A phenylalanine in a loop of ribosome-binding factor A from Oscillospiraceae is the most distinctive residue of this site, lying close to an aspartate and a neighbouring helix. The binder is a nanobody of 125 residues. All structures and binding changes described here are computed, not measured.

Target sequence: MASTKIERLNEDIKRELISIVSQMKDPRLDCFLTIMRVETAPDLTNAKVHISVLEGDQACEDAIKALKKGQGFIRGELSKRLHIKRSPEFTFVKDEGAAYAQKINEILRNINKNDN

Starting nanobody: QVQLQESGGGLVQPGGSLRLSCAASGLTFSDASTGWFRQAPGKEREFVAMIYWSGGRIDYADSVKGRFTISRDNGKNTVYLQMDSLKPEDTAVYYCAARYIVRRGGRRRYIEYSWGQGTQVTVSS

Predicted complex (target, then binder):
Amino acid sequence: MASTKIERLNEDIKRELISIVSQMKDPRLDCFLTIMRVETAPDLTNAKVHISVLEGDQACEDAIKALKKGQGFIRGELSKRLHIKRSPEFTFVKDEGAAYAQKINEILRNINKNDN
Amino acid sequence: QVQLQESGGGLVQPGGSLRLSCAASGLTFSDASTGWFRQAPGKEREFVAMIYWSGGRIDYADSVKGRFTISRDNGKNTVYLQMDSLKPEDTAVYYCAARYIVRRGGRRRYIEYSWGQGTQVTVSS
């Protein structure tokens, strides 16, 4: 039950972040950017956002810098859209491709602990 | 509704050349960032070349610089990829891709992405 609430929150944040980022005008975000997953801390204070940019690692690092610079805007928009008093502080990181796929497989195997 | 259609792929010997074309409907390429990605079997899709909307900036993957040239003909609404000095490692399905702004109810702007179906390029002796 508690893990289901966090999982729902992660999906809601991901959906809204995709929309919010698409409205940002920083040229470093003019790239093929995908938000791969969101991991919100249980106390809701922090969230890690995994980013993939198809143009490559340098473009991804530049996009991450743009997202970090825009964190105030992102958090403000997110609070409004999700009707929450305070958005988590976001840490944007590069998604690790194959390692992420392997981690997802491990998470799926471990879902047995939290029974759906 | 945006549709992208690639053409010009085929089989070519190492050192040969091909020219890929991407035609669009529902989209004006001068209003978009447009270019090419490729995917070899069992590998992730990788960047090849892009003409970016912002200032018309052009960028290439290091692996193709000096051999590939991207260009755009706005009159024909078509983007091209001239591929020279082809190598076996250039073998892949090549995808045309576009990043563009759309407006939906209430004049909000959104970024959307479109992909073509792909065209096979095979470089083999």

Numbering is sequential along each chain and follows no antibody scheme. At the start, binder F37, M50, A97, R99, Y113 and W115 surround target F32, while binder S33, Y52 and R99 meet target D30. Each variant is built on and compared with the reference, the best design so far.

## Variant 1: R99Y and I111F

If the binder acquires R99Y and I111F, the complex is predicted to be less stable. In the reference, CDR3 residue R99 forms a salt bridge with target D30, hydrogen-bonds to the backbone of target L29 and C31, and lies against target F32. Binder I111 rests on target S22. Tyrosine cannot supply the charge, but the variant has no reliable pose, and the two effects cannot be separated.

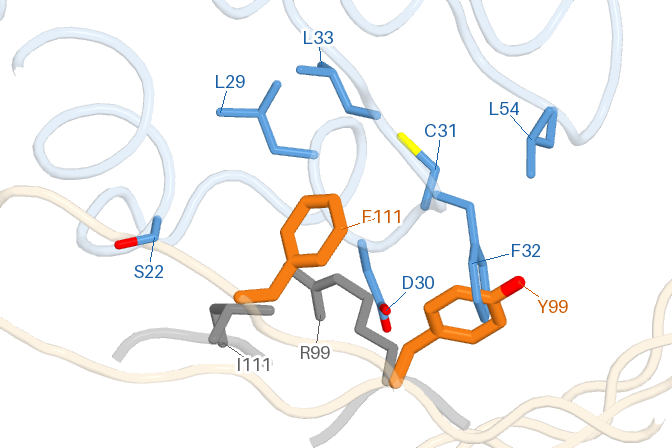
R99Y and I111F overlaid on the earlier pose near target S22, D30 and F32, with old side chains gray, new ones orange and target residues blue. The close-ups each come from a single predicted structure, whose polar contacts are dashed; a bond that most other predictions lack is treated as absent in the text.

## Variant 2: I111L

The replacement I111L is predicted to destabilize binding. Leucine keeps the size and hydrophobicity of the isoleucine that touches target S22, but branches farther from the backbone. Shape may therefore matter here, although no dependable pose emerges to confirm it.

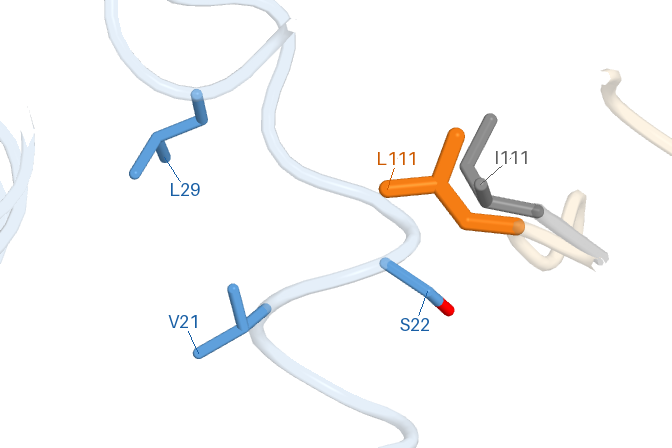
I111L overlaid on the earlier pose, beside target V21, S22 and L29.

## Variant 3: Y52W and Y110W

The affinity of the Y52W, Y110W variant is estimated to be lower than that of the reference. Y52 in CDR2 lies against target D30 and hydrogen-bonds to target E55, whereas Y110 in CDR3 only grazes target S19 and S22. Losing the Y52 hydroxyl is a plausible cost, but the pose is uncertain and either larger ring could be responsible.

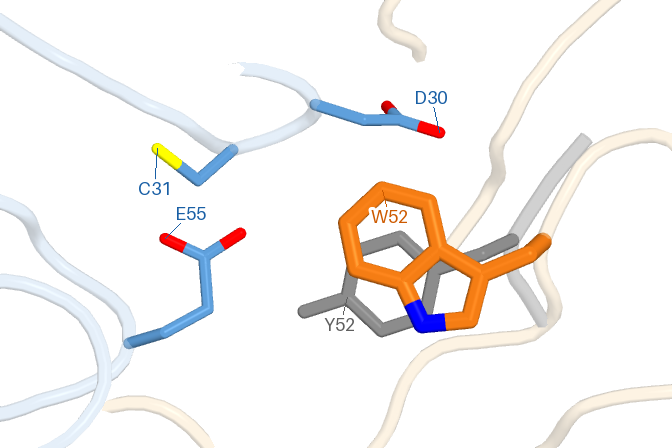
Y52W overlaid on the earlier pose, with target D30, C31 and E55.

## Variant 4: S54N and A97L

For S54N with A97L, the prediction is worse binding. Binder S54 in CDR2 brushes target D30, and A97 in CDR3 sits against target F32. Leucine may crowd a ring that is already closely surrounded, though the variant cannot be placed with confidence and asparagine may also contribute.

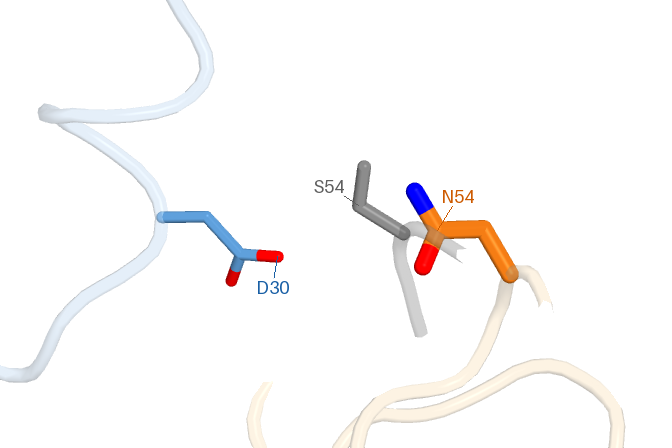
S54N overlaid on the earlier pose, next to target D30.

## Variant 5: A98Q and Y113W

Computationally, the binder carrying A98Q and Y113W compares unfavorably with the reference. Both CDR3 positions border target F32, which A98 touches lightly and Y113 packs against. Both replacements add bulk that may not fit, but no trustworthy pose is available to show a clash.

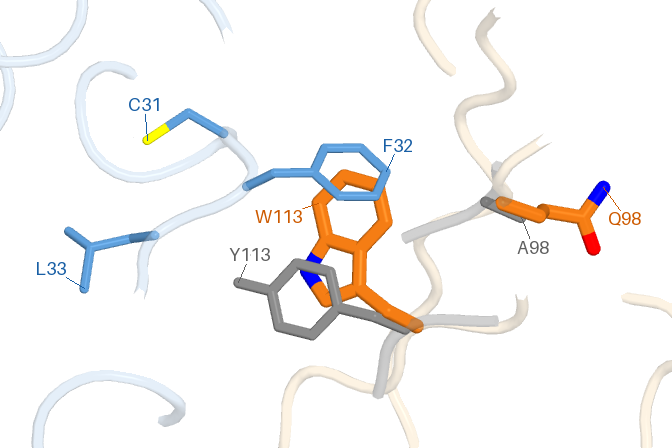
Y113W and A98Q overlaid on the earlier pose, around target C31, F32 and L33.

## Variant 6: R108E

With R108E, predicted binding improves greatly. The original CDR3 arginine sits close to target R81, a helix residue of the same charge. The glutamate makes no persistent target contact in this model, so the gain probably comes from relieving repulsion. R108E is carried forward in the new reference.

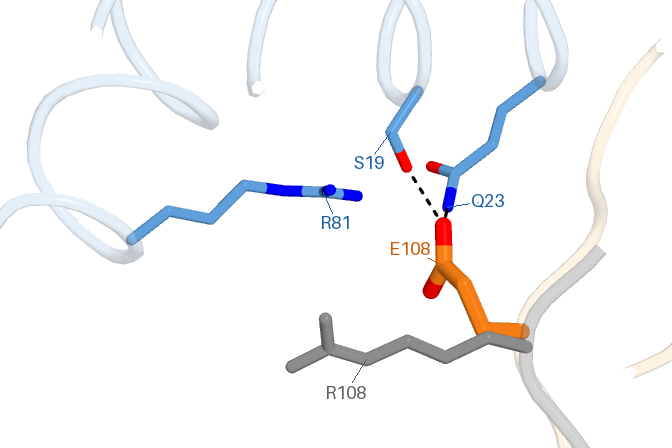
R108E with the old binder overlaid on the new pose, near target S19, Q23 and R81.

## Variant 7: R109P

Once the binder takes on R109P, the complex is expected to be less stable. R109 in CDR3 hydrogen-bonds to the backbone of target S22, while proline uses its own backbone to bond with target S19 and S22. Those bonds apparently do not make up for the arginine in this background.

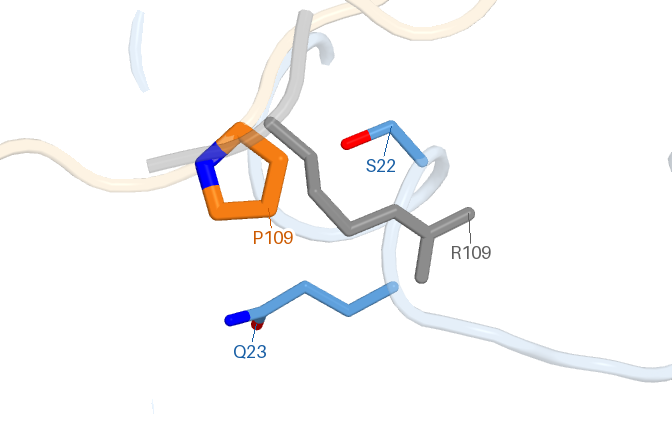
R109P beside target S22 and Q23.

## Variant 8: A98G and Y113W

Together, A98G and Y113W are predicted to be strongly destabilizing. In the current reference, A98 still skims target F32, and Y113 both packs on it and hydrogen-bonds to the backbone of target L33. No credible pose is found for the variant. Y113W has now accompanied two losses, which casts suspicion on it, although glycine could also loosen the base of CDR3.

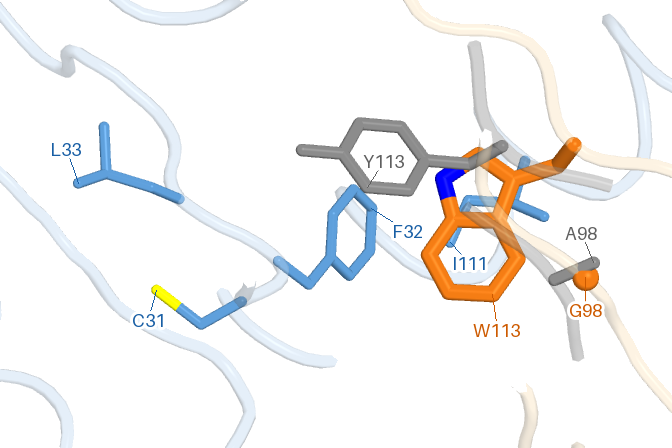
Y113W and A98G near target C31, F32 and L33.

## Variant 9: Y113H

The Y113H variant has a lower estimated affinity than the reference. Histidine keeps a ring against target F32 but lacks the hydrogen bond to the backbone of target L33. The shorter side chain probably cannot reach it, which may account for the cost in this background.

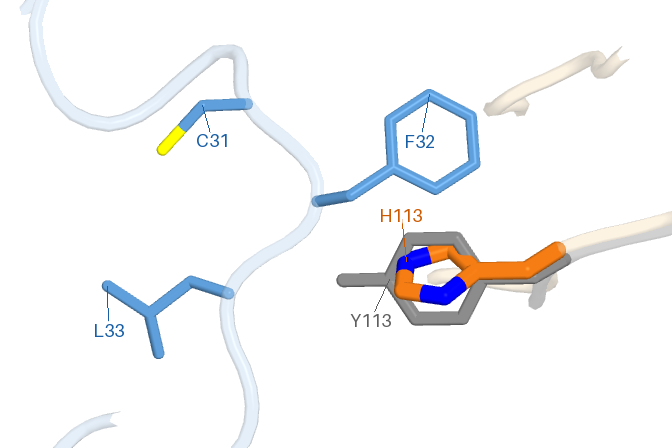
Y113H with target C31, F32 and L33.

## Variant 10: Y110F

For Y110F, the prediction is essentially no difference. Binder Y110 makes only glancing contact with target S22, and phenylalanine has no lasting contact at all. The hydroxyl appears to contribute little, and the reference keeps its tyrosine.

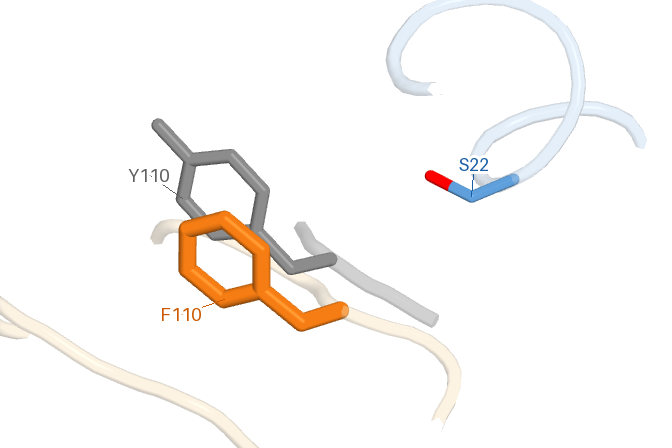
Y110F near target S22.

## Variant 11: R109P and Y113H

In the model, the binder carrying R109P and Y113H compares favorably with the reference, although each replacement alone is unfavorable. As before, P109 bonds through its backbone to target S19 and S22, and H113 stays on target F32 without the bond to target L33. New packing appears elsewhere: binder E108 on target R81, binder Y110 on target S19 and binder I111 on target V21. The pair may let CDR3 settle more closely along the helix. Both replacements are carried forward.

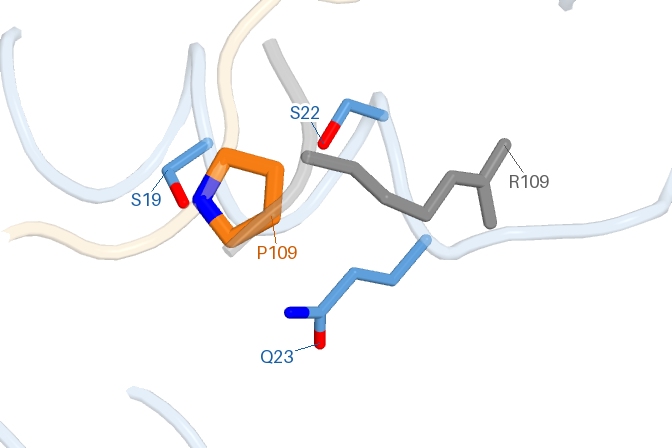
R109P alongside target S19, S22 and Q23.

## Variant 12: R104Y and G105P

With R104Y and G105P, predicted binding weakens. Neither CDR3 position holds a steady target contact before or after, yet binder Y110 loses its packing on target S19. An indirect change in loop shape is plausible, since proline restricts the backbone far more than glycine does.

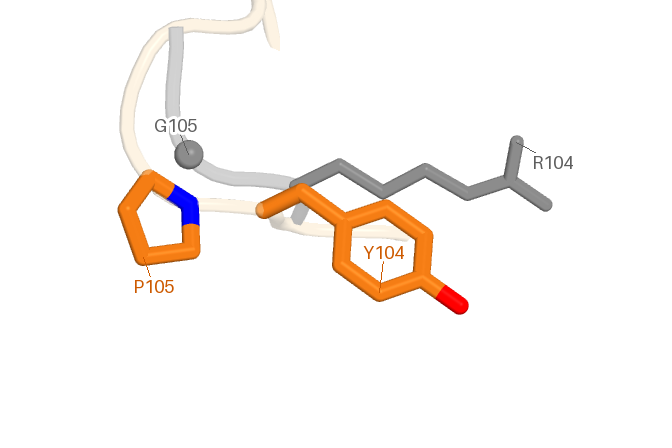
R104Y and G105P with the old binder overlaid on the new pose and no target residue close enough to draw.

## Variant 13: F29L and W53F

If the binder acquires F29L and W53F, the complex is predicted to be more stable. Binder position 29 in CDR1 makes no regular target contact with either side chain. Position 53 in CDR2 keeps its backbone hydrogen bond to target D30. The contacts do not explain the gain or assign it to either replacement, and both enter the reference.

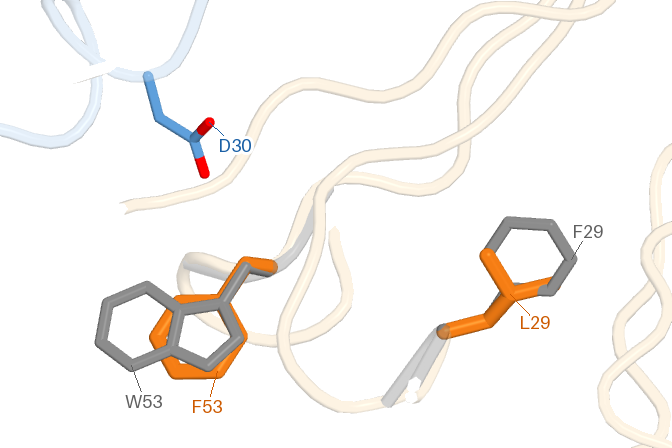
Binder replacements W53F and F29L, shown with target D30.

## Variant 14: R99H

The replacement R99H is predicted to destabilize binding severely. Histidine still packs on target C31 and F32 and bonds to the C31 backbone. It loses the salt bridge and packing with target D30, along with the bond to the backbone of target L29. This single replacement suggests that the loop needs the reach and positive charge of arginine.

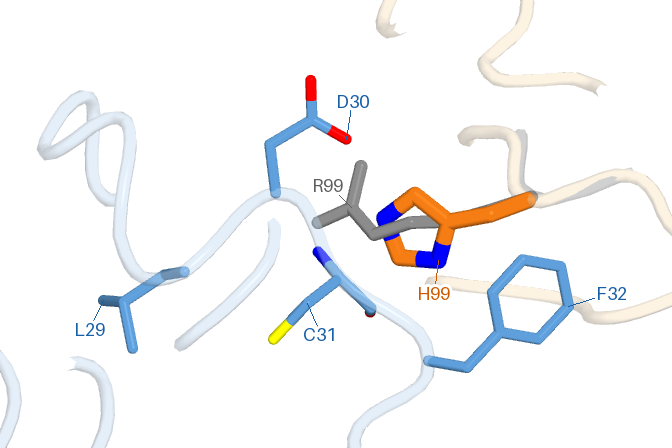
R99H with the old binder overlaid on the new pose, among target L29, D30, C31 and F32.

## Variant 15: R104Y and R107G

The estimated affinity of the R104Y, R107G variant is far below that of the reference. Neither position engages the target steadily in either design, but their neighbours lose their hold. Binder I101 no longer packs on target S22, nor binder E108 on target R81, and binder P109 loses its backbone bond to target S19. A more flexible or rearranged CDR3 could account for this.

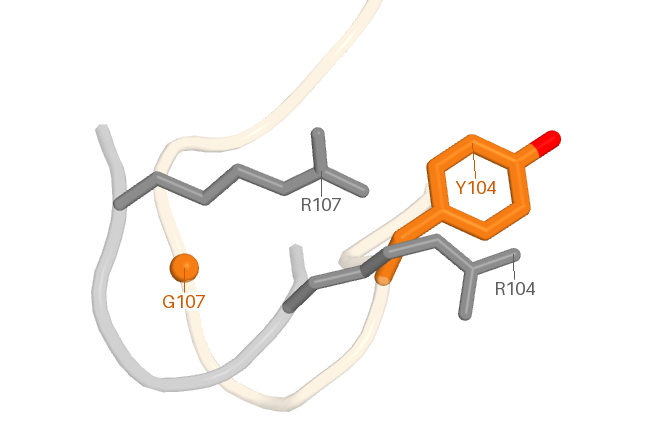
R104Y and R107G, with no target residue near enough to be shown.

## Variant 16: S33V and R99F

For S33V with R99F, the prediction is much worse binding. Binder S33 in CDR1 hydrogen-bonds to target D30, and R99 pairs with the same carboxylate. Valine and phenylalanine can offer it neither a side-chain hydrogen bond nor a charge. The result agrees with R99H, but the pose is unreliable and the share due to S33V is unknown.

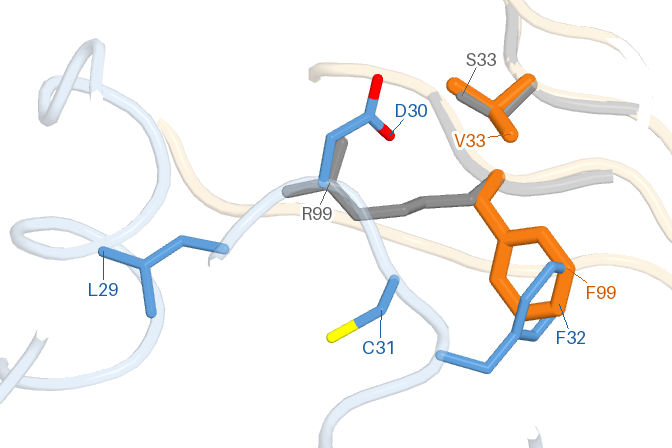
R99F and S33V overlaid on the earlier pose, by target L29, D30, C31 and F32.

## Variant 17: V102A and R104Y

Computationally, the binder carrying V102A and R104Y binds comparably to the reference, which is retained. Both CDR3 positions remain without stable target contacts, while binder Y110 gains packing on target I18. Since R104Y is tolerated here, G105P and R107G become the likelier causes of the earlier losses, although neither is tested alone.

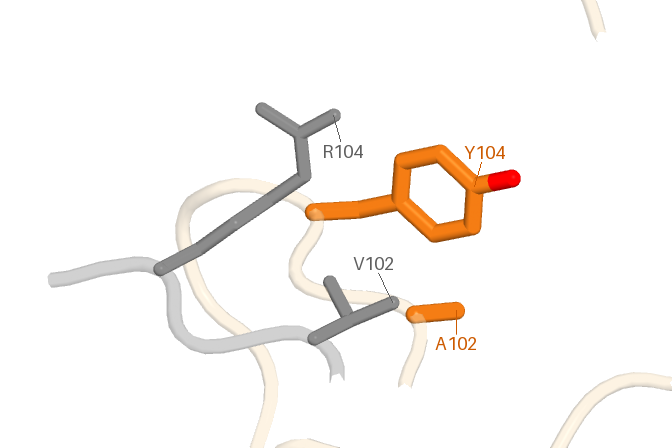
V102A and R104Y, with no target residue within drawing range.

## Variant 18: S33T and E108R

With S33T and E108R, predicted binding weakens sharply. In the reference, binder E108 now forms a salt bridge with target R81 and a hydrogen bond to target Q23. Arginine still packs on R81 but trades both bonds for a like-charge encounter. Binder T33 keeps the hydrogen bond to target D30. Elsewhere, binder Y52 loses target E55 and binder F53 loses its bond to target D30, while binder M50 gains packing on E55. Variant 6 points to the charge reversal as the likely main cause, though S33T may contribute.

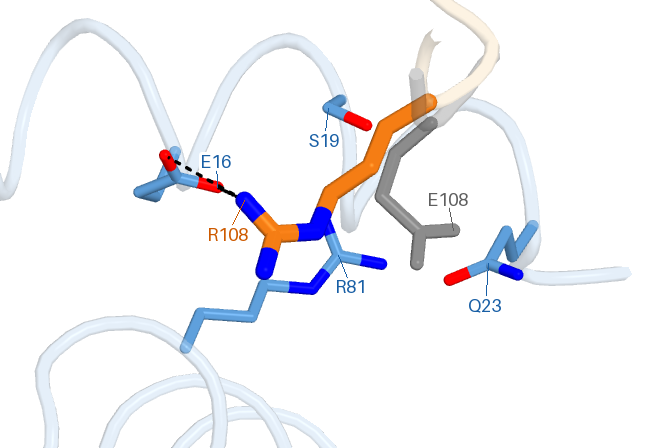
E108R near target E16, S19, Q23 and R81.

## What the predictions favor

The best design is variant 13, which carries F29L, W53F, R108E, R109P and Y113H. Its interface is modelled with confidence, and its predicted binding is far better than that of the starting nanobody.

Final sequence: QVQLQESGGGLVQPGGSLRLSCAASGLTLSDASTGWFRQAPGKEREFVAMIYFSGGRIDYADSVKGRFTISRDNGKNTVYLQMDSLKPEDTAVYYCAARYIVRRGGREPYIEHSWGQGTQVTVSS

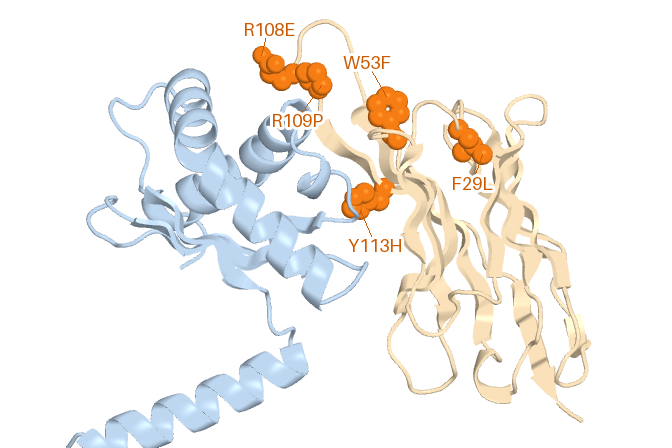
The whole final complex, with the target pale blue, the binder pale orange and side chains that differ from the start as orange spheres.

The predictions favor a close, largely hydrophobic enclosure for target F32, formed by binder F37, M50, A97, R99, H113 and W115. Target D30 is best served by arginine at binder position 99, supported by hydrogen bonds from binder S33, S54 and the F53 backbone. Binder Y52 supplies a hydrogen bond to target E55.

On the helical side, the models favor glutamate at binder position 108, opposite target R81 and Q23, and isoleucine at binder position 111, against target V21 and S22. Binder P109 and H113 help only as a pair.

The clearest things to avoid are a positive charge facing target R81 and the loss of binder R99. Paired replacements also argue, less firmly, against extra bulk around target F32 and against proline at binder position 105 or glycine at 107, which may disturb CDR3 without touching the target.